# Shaping a nanobody against a response regulator receiver protein

The target was a response regulator receiver protein from Pseudomonadota, possibly a single domain of a larger chain. The site combined a helical face with the loop residues beside it. All structures and binding outcomes here came from a structure prediction model, and nothing was measured in an assay.

Target sequence: MKLKTVLIIDDSKASQHLTKYAIEFFDPTIKVLQVYDGKEALELLATLETQPDLIFLDINMPAMNGHEFLDAFSQKGYKSSVVIMLTSSDQEKDKQRSMSFDCVKKYIIKPLEQAHLQEITESYADWSASLNTPSDDS

Starting nanobody: QVQLAESGGGLVQPGGSLRLSCSASGGWDELRLMGWYRQAPGKQRELVASILLFDRSGTNYADSVKGRFTISRDNVEKRVYLEMNNLKPEDTAVYYCNAYNLYEEYWGQGTQVTVSS

A model of the two together, with the target as the first chain:
């Protein structure tokens, strides 16, 4: 399974540049979308014909932080995007809250590294399948 | 506060070589990406080369300089270098050092490189 489109949600222009650089160096065929707050992210997602395969999400953003974004994102029923937290926060409470959302599959402390991207690409198919199975209770 | 200082620019004949140096003070250990941009008169600033400071395989080059320019780093001296070989008149520009940490972007003041007969 190959990632085609990635969205970065982060209010820091420097973090946005570093993350985009890492992704493009890893695989230059990946299309990178960028928004700088949670409200802008929800507006973009509402307009896209094809949802991003993967979302990198920061927590500490003004107006709508990453957890507030996750609340709204989850309520809208998006099921085609895997969320990866990418944040400067190393607090266990932030990790536990983030990981309580089914769409969130990994929590990464900045910066995004090539090894992270390798692990993500190896796991993406399983993560994506888990989101697109409405109920697998047999 | 990170401060960037470029050196090594100058006048050189076509086919010649120069080595640019960029020193970083006040925050080297927090920098994640450094590189060189250039701007010729009447043109937009363009990336020349960049290097990740935390990931050893992370270099990138503009197509126009591949095979001729090499970016490298020295963690002890807290510097990034641009080795420019087989210089051409189209390489004439002001060259700027650029750096990022997780939060901010920094620029040097620029150094002139002129390739002329």
């Amino acid at each position: 399974m190959k990632l085609k489109t990635v969205l970065i949600i982060d209010d820091s222009k420097a973090s946005q540049h570093l993350t985009k650089y890492a992704i493009e160096f890893f695989d230059p065929t990946i299309k990178v979308l960028q928004v700088y707050d949670g409200k802008e992210a929800l507006e973009l997602l509402a307009t896209l014909e094809t949802q991003p395969d993967l979302i990198f999400l920061d927590i500490n953003m003004p107006a709508m932080n990453g957890h507030e974004f996750l609340d709204a994102f989850s309520q809208k029923g998006y099921k085609s995007s895997v969320v990866i937290m990418l944040t400067s926060s190393d607090q266990e409470k932030d990790k536990q809250r983030s990981m309580s959302f089914d769409c969130v599959k990994k929590y990464i402390i900045k910066p995004l590294e090539q090894a992270h991207l390798q692990e993500i690409t190896e796991s993406y198919a399983d993560w994506s399948a888990s989101l697109n199975t409405p109920s697998d209770d047999s | 506060q990170v401060q960037l200082a470029e050196s090594g620019g100058g006048l050189v004949q076509p086919g010649g070589s120069l080595r640019l140096s960029c020193s970083a003070s006040g925050g080297w250990d927090e920098l994640r990406l450094m590189g060189w941009y250039r701007q010729a008169p009447g043109k937009q600033r363009e990336l020349v080369a960049s290097i990740l400071l935390f990931d050893r395989s992370g270099t990138n080059y503009a197509d126009s300089v591949k095979g001729r320019f090499t970016i490298s780093r020295d963690n002890v001296e807290k510097r990034v270098y641009l080795e420019m070989n087989n210089l051409k008149p189209e390489d004439t520009a002001v060259y700027y050092c650029n750096a990022y940490n997780l939060y901010e972007e920094y620029w040097g003041q620029g150094t002139q490189v002129t390739v002329s007969s």

Numbering runs sequentially along each chain and follows no antibody scheme. The target's helical face included Ala14, Ser15, His17, Leu18, Tyr21, Ala22 and Phe25. Nearby lay Ser12, the loop from Lys110 to Glu113, and Gln114. Each trial made substitutions in the nanobody's parent sequence, meaning the best design up to that point.

## CDR1 and CDR2 across the helix and loop

Trial 1 changed phenylalanine 54 to tyrosine in CDR2, where the ring had rested on the target's Pro111 and Glu113. The substitution was predicted to strengthen binding and entered the parent sequence. Tyr54 kept those contacts, packed against Leu112 and hydrogen-bonded to its backbone. The added hydroxyl probably let the ring engage an exposed backbone group without giving up its packing.

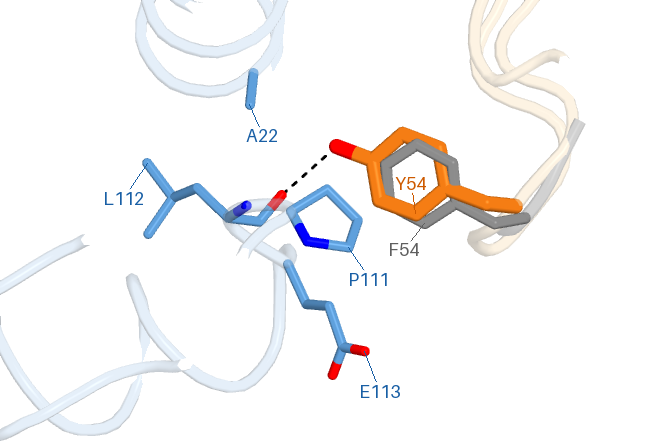
Phenylalanine 54 to tyrosine, with the old side chain in gray, the new one in orange, and the target's Pro111, Leu112 and Glu113 in blue. These views use one predicted model apiece and draw its polar contacts as dashes; only those that persist from model to model count as bonds in the text.

Trial 2 combined leucine 33 to tryptophan in CDR1 with leucine 52 to methionine in CDR2. Both leucines had touched the target's Tyr21, and Leu33 also met Leu18. Predicted binding was stronger, so both were carried forward. Trp33 extended its reach to His17, while Met52 lay against Ala22 and Phe25. Elsewhere, the binder's Ser50 lost a hydrogen bond to Tyr21, Asn60 lost its packing there, and Tyr100 left Leu18. Wider coverage of the helix may have outweighed these losses, but neither substitution could be credited alone.

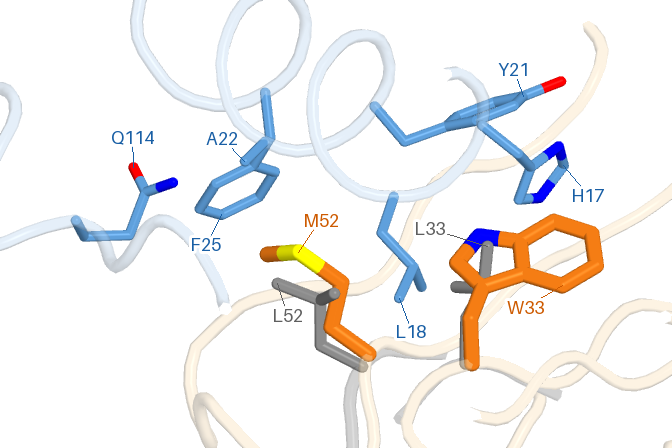
Leucine 33 to tryptophan and leucine 52 to methionine, beside the target's His17, Leu18, Tyr21, Ala22 and Phe25.

## CDR2 and CDR3 around Pro111

Trial 3 paired tyrosine 54 to aspartate with leucine 102 to methionine in CDR3. Tyr54 had covered the target's Pro111 through Glu113, and Leu102 had sat against Lys110 and Pro111. The pair was computed to be strongly unfavorable and was dropped. The model could not place this variant with confidence. Trading a ring for a negative charge near Glu113 was one plausible cause, although methionine may also have contributed.

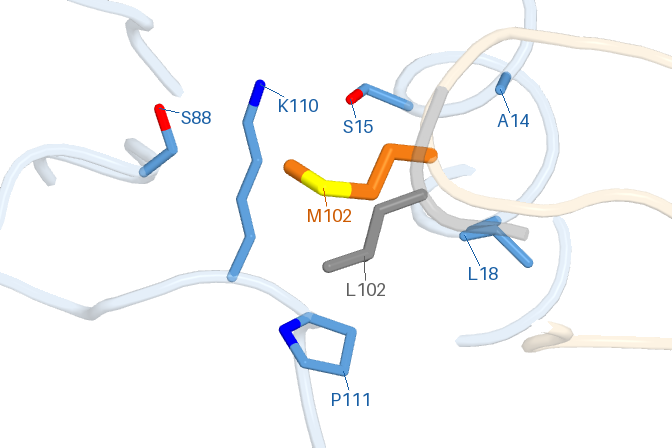
Leucine 102 to methionine near the target's Ser15, Leu18, Lys110 and Pro111, with the variant overlaid on the earlier pose.

Trial 4 changed glutamate 104 to valine, at a CDR3 position that only grazed the target's Ala14. The variant was inferior by the score, and Glu104 stayed. Valine made equally little contact, and the binder's Met52 lost touch with Ala22. The local contacts did not explain the result.

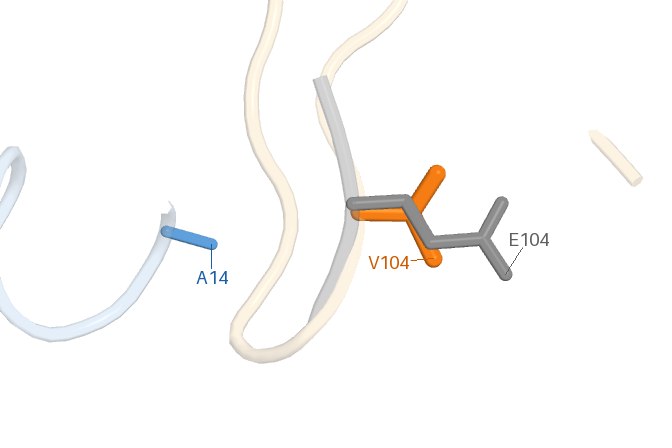
Glutamate 104 to valine, next to the target's Ala14.

Trial 5 made arginine 32 to glutamine and tyrosine 54 to arginine. Arg32 had leaned on the target's Leu18, while Tyr54 held the loop around Leu112. Together they were predicted to weaken binding, and neither was kept. Gln32 still reached Leu18, but Arg54 found no lasting contact, even with the acidic Glu113 nearby. Loss of the ring's packing and hydrogen bond seemed the likelier cause.

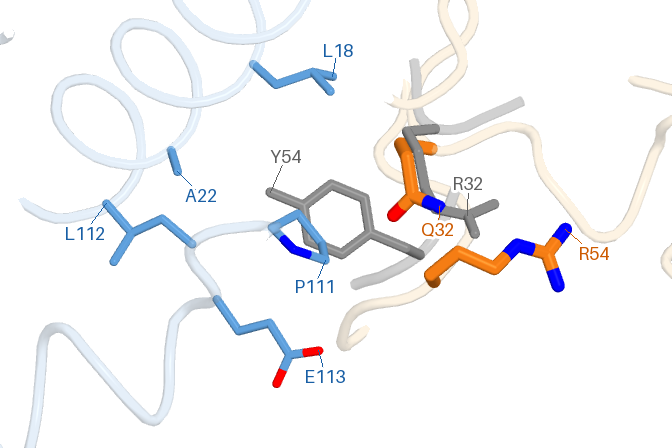
Arginine 32 to glutamine and tyrosine 54 to arginine, with the target's Leu18, Pro111, Leu112 and Glu113.

Trial 6 changed aspartate 55 to glutamate. Asp55 had packed against the target's Gln114 and hydrogen-bonded to its backbone. This was computed to be favorable and joined the parent sequence. Glu55 made the same contacts, so they offered no clear explanation. Its extra methylene may have let the carboxylate reach the backbone more comfortably.

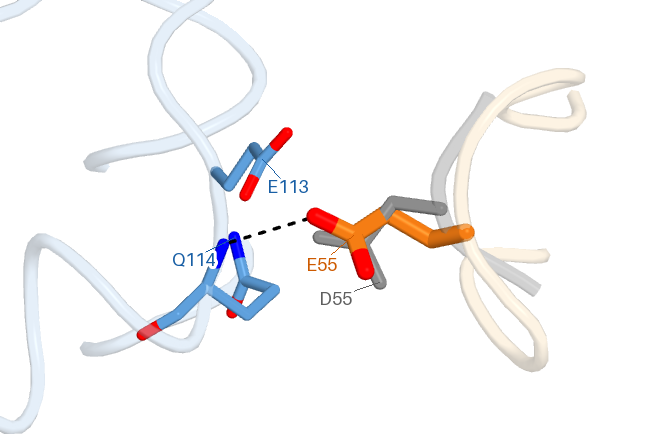
Aspartate 55 to glutamate, beside the target's Glu113 and Gln114.

## CDR3 near Ala14

Trial 7 combined leucine 102 to threonine with glutamate 104 to glycine. Leu102 had packed on the target's Lys110 and Pro111, with its backbone hydrogen-bonded to Ser15, whereas Glu104 only brushed Ala14. Predicted binding was much weaker, and the parent sequence stood. No reliable pose emerged. Threonine may have been too short and polar to replace leucine, and glycine may have loosened CDR3.

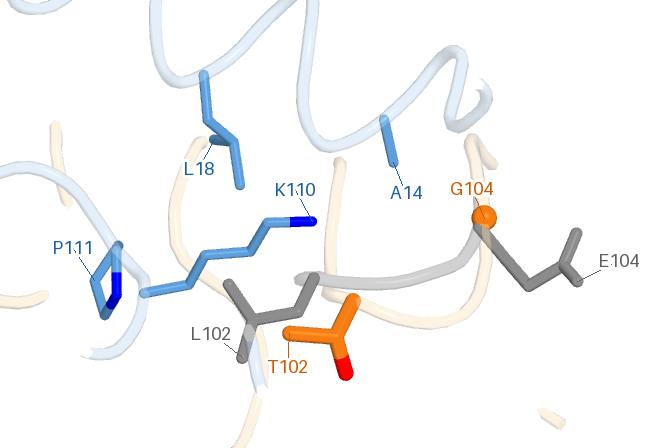
Leucine 102 to threonine and glutamate 104 to glycine near the target's Ala14, Lys110 and Pro111, with the variant overlaid on the earlier pose.

Trial 8 changed tyrosine 100 to asparagine, replacing a ring that lay on the target's Ala14 and His17. The variant was far inferior by the score and was discarded. This substitution alone left the model unsure how the proteins met, suggesting that a small amide could not supply the broad surface needed against the helix.

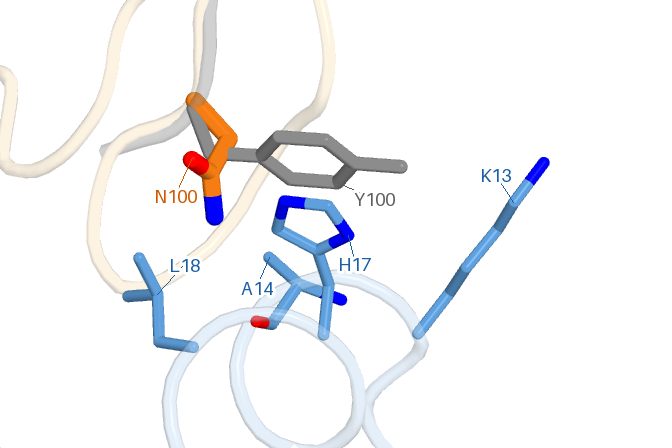
Tyrosine 100 to asparagine near the target's Ala14, His17 and Leu18, with the variant overlaid on the earlier pose.

## The Leu18 and Tyr21 face and its flanks

Trial 9 returned tryptophan 33 to leucine and changed threonine 59 to methionine. Trp33 had spanned the target's His17, Leu18 and Tyr21, while Thr59 lightly touched Tyr21 and Phe25. The pair was predicted to strengthen binding and was adopted. Leu33 held Leu18 and Tyr21, and Met59 remained marginal. The binder's Asn60 regained Tyr21 and the Leu102 backbone bonded to Ser12, though Glu105 lost a salt bridge with the target's Lys13. The smaller leucine may have let its neighbors settle closer, but its effect could not be separated from that of Met59.

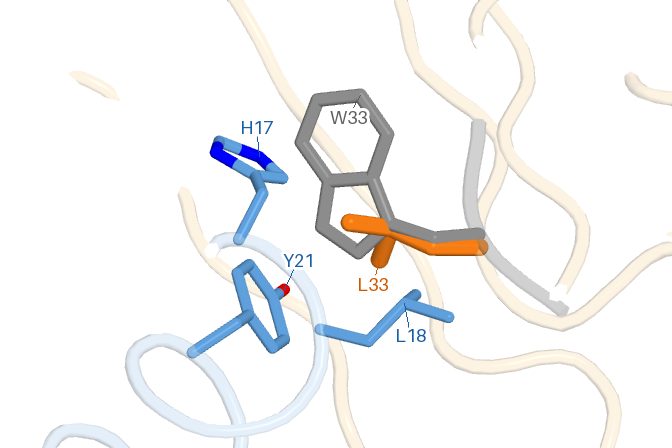
Tryptophan 33 to leucine, against the target's His17, Leu18 and Tyr21.

Trial 10 made leucine 102 to asparagine and glutamate 105 to aspartate. Leu102 had lain against the target's Lys110 and Pro111, with backbone bonds to Ser12 and Ser15, and Glu105 had no persistent partner. The combination was computed to be highly unfavorable and was not retained. Asn102 merely skimmed Ala14, Asp105 found no steady partner, and Met52 lost contact with the target's Gln114. Leucine's hydrophobic packing had probably helped position the backbone for those bonds.

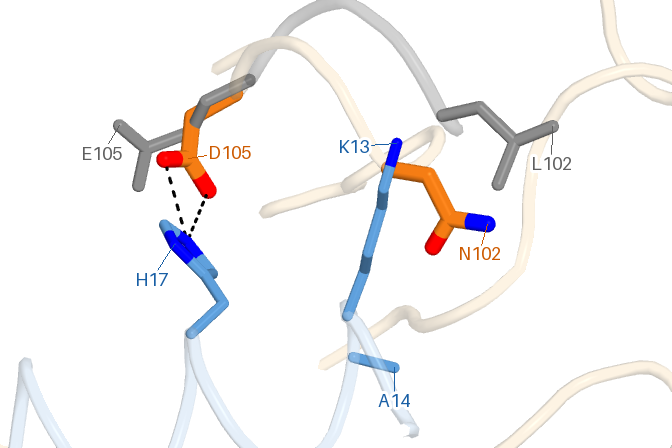
Leucine 102 to asparagine and glutamate 105 to aspartate near the target's Lys13, Ala14 and His17, with the old binder overlaid on the new pose.

Trial 11 changed leucine 33 to proline, at the contact with the target's Leu18 and Tyr21. Predicted binding was far weaker, so leucine remained. The model gave no dependable arrangement. Proline has less reach and lacks a backbone NH, so it could have both removed packing and distorted the strand.

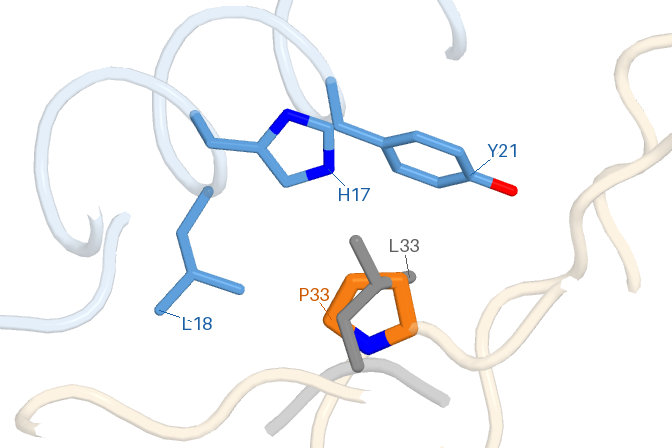
Leucine 33 to proline, with the target's His17, Leu18 and Tyr21.

Trial 12 paired leucine 33 to arginine with tyrosine 100 to leucine. Leu33 had covered the target's Leu18 and Tyr21, and Tyr100 had covered Ala14, His17 and Leu18. These were predicted to weaken binding sharply and were set aside. The pose was again uncertain. A charge on the hydrophobic patch, the missing ring, or both could have been responsible.

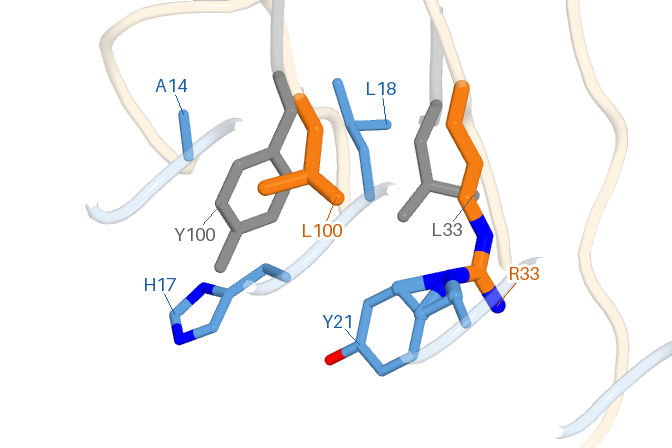
Leucine 33 to arginine and tyrosine 100 to leucine, along the target's Ala14, His17, Leu18 and Tyr21.

Trial 13 combined tyrosine 54 to glutamate with tyrosine 103 to isoleucine. Tyr54 had packed on the target's Pro111 and Glu113 and bonded to the Leu112 backbone, while Tyr103 only brushed Ser12 and Ala14. By the score the variant was greatly inferior, and it went no further. Ile103 stayed peripheral, but Glu54 held no stable contact. Losing the ring while adding negative charge near Glu113 was the likelier explanation.

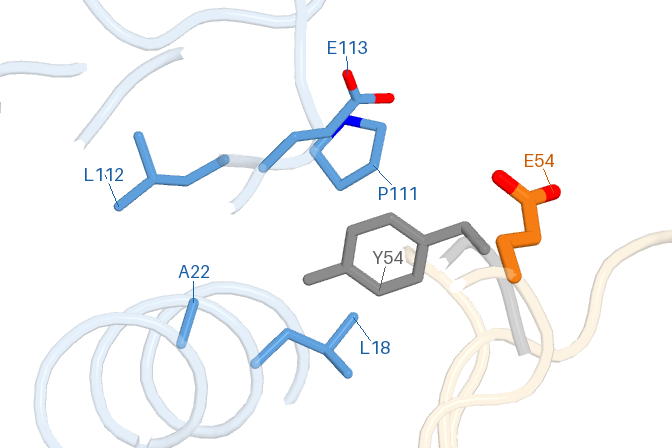
Tyrosine 54 to glutamate, beside the target's Pro111, Leu112 and Glu113.

Trial 14 changed tyrosine 103 to histidine, at that light contact with the target's Ser12 and Ala14. Predicted binding was essentially unchanged, and the parent sequence kept tyrosine. Histidine touched the same residues just as faintly, although the binder's Asn60 slipped off Tyr21. This edge position apparently tolerated either ring.

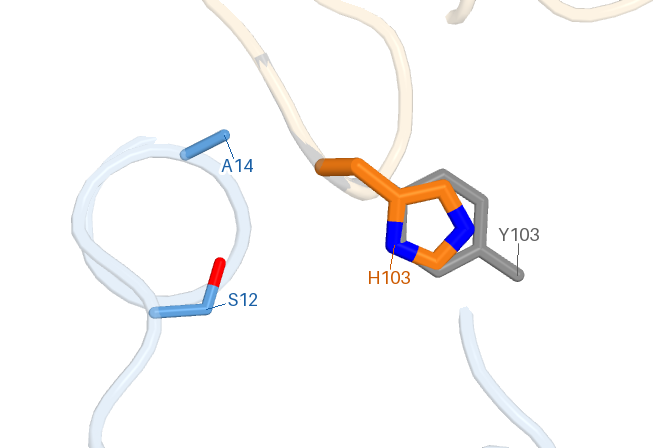
Tyrosine 103 to histidine, near the target's Ser12 and Ala14.

Trial 15 made leucine 33 to serine and methionine 52 to tryptophan. Leu33 had met the target's Leu18 and Tyr21, while Met52 touched Tyr21, Phe25 and Gln114. The pair was computed to be very unfavorable and was rejected. The complex could not be modelled confidently. Serine may have left the hydrophobic patch uncovered, and rigid tryptophan may have crowded the space methionine filled.

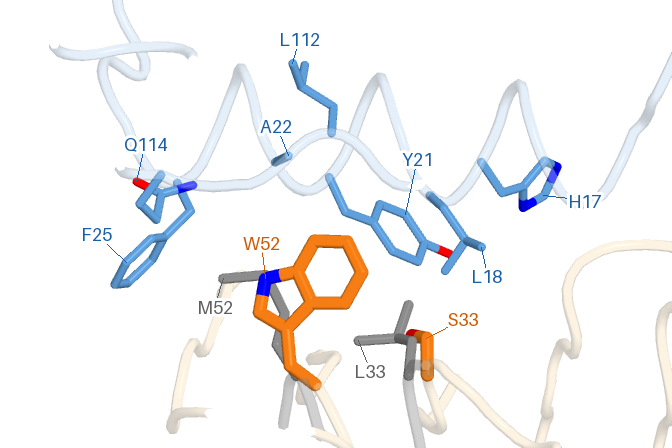
Leucine 33 to serine and methionine 52 to tryptophan, with the target's Leu18, Tyr21, Phe25 and Gln114.

## The whole interface

The best design came from trial 9 and carried Met52, Tyr54, Glu55 and Met59 in place of the starting residues. Its predicted binding was far stronger than the starting nanobody's, with a confidently modelled interface.

Final nanobody: QVQLAESGGGLVQPGGSLRLSCSASGGWDELRLMGWYRQAPGKQRELVASIMLYERSGMNYADSVKGRFTISRDNVEKRVYLEMNNLKPEDTAVYYCNAYNLYEEYWGQGTQVTVSS

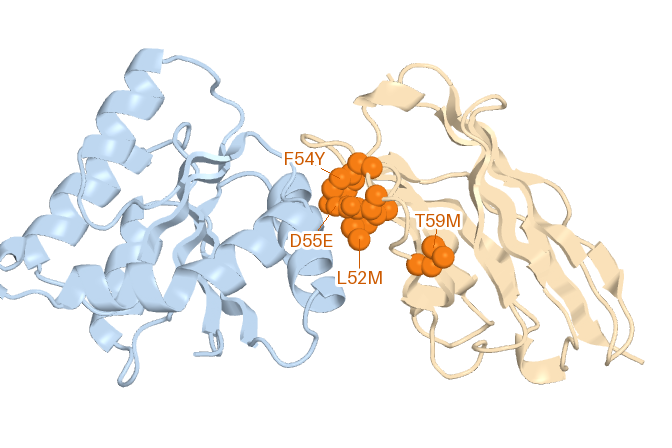
The final complex, with the target in pale blue, the binder in pale orange, and side chains that differ from the start as orange spheres.

On the target's helix, the predictions favored a hydrophobic residue at binder position 33 over Leu18 and Tyr21, flexible Met52 reaching Phe25, and aromatic Tyr100 across Ala14, His17 and Leu18. The binder's Ser50, Gly58 and Asn60 also engaged Tyr21, though they were never varied. At the target's loop, the predictions favored Tyr54 for packing and a backbone hydrogen bond, Glu55 against Gln114, and Leu102 on Lys110 and Pro111.

The predictions argued against proline at 33, asparagine at 100 and valine at 104, each tested alone. With less certainty, because they came in pairs, they also disfavored charged residues at 54, serine or arginine at 33, tryptophan at 52, leucine at 100, and all the replacements tried for Leu102.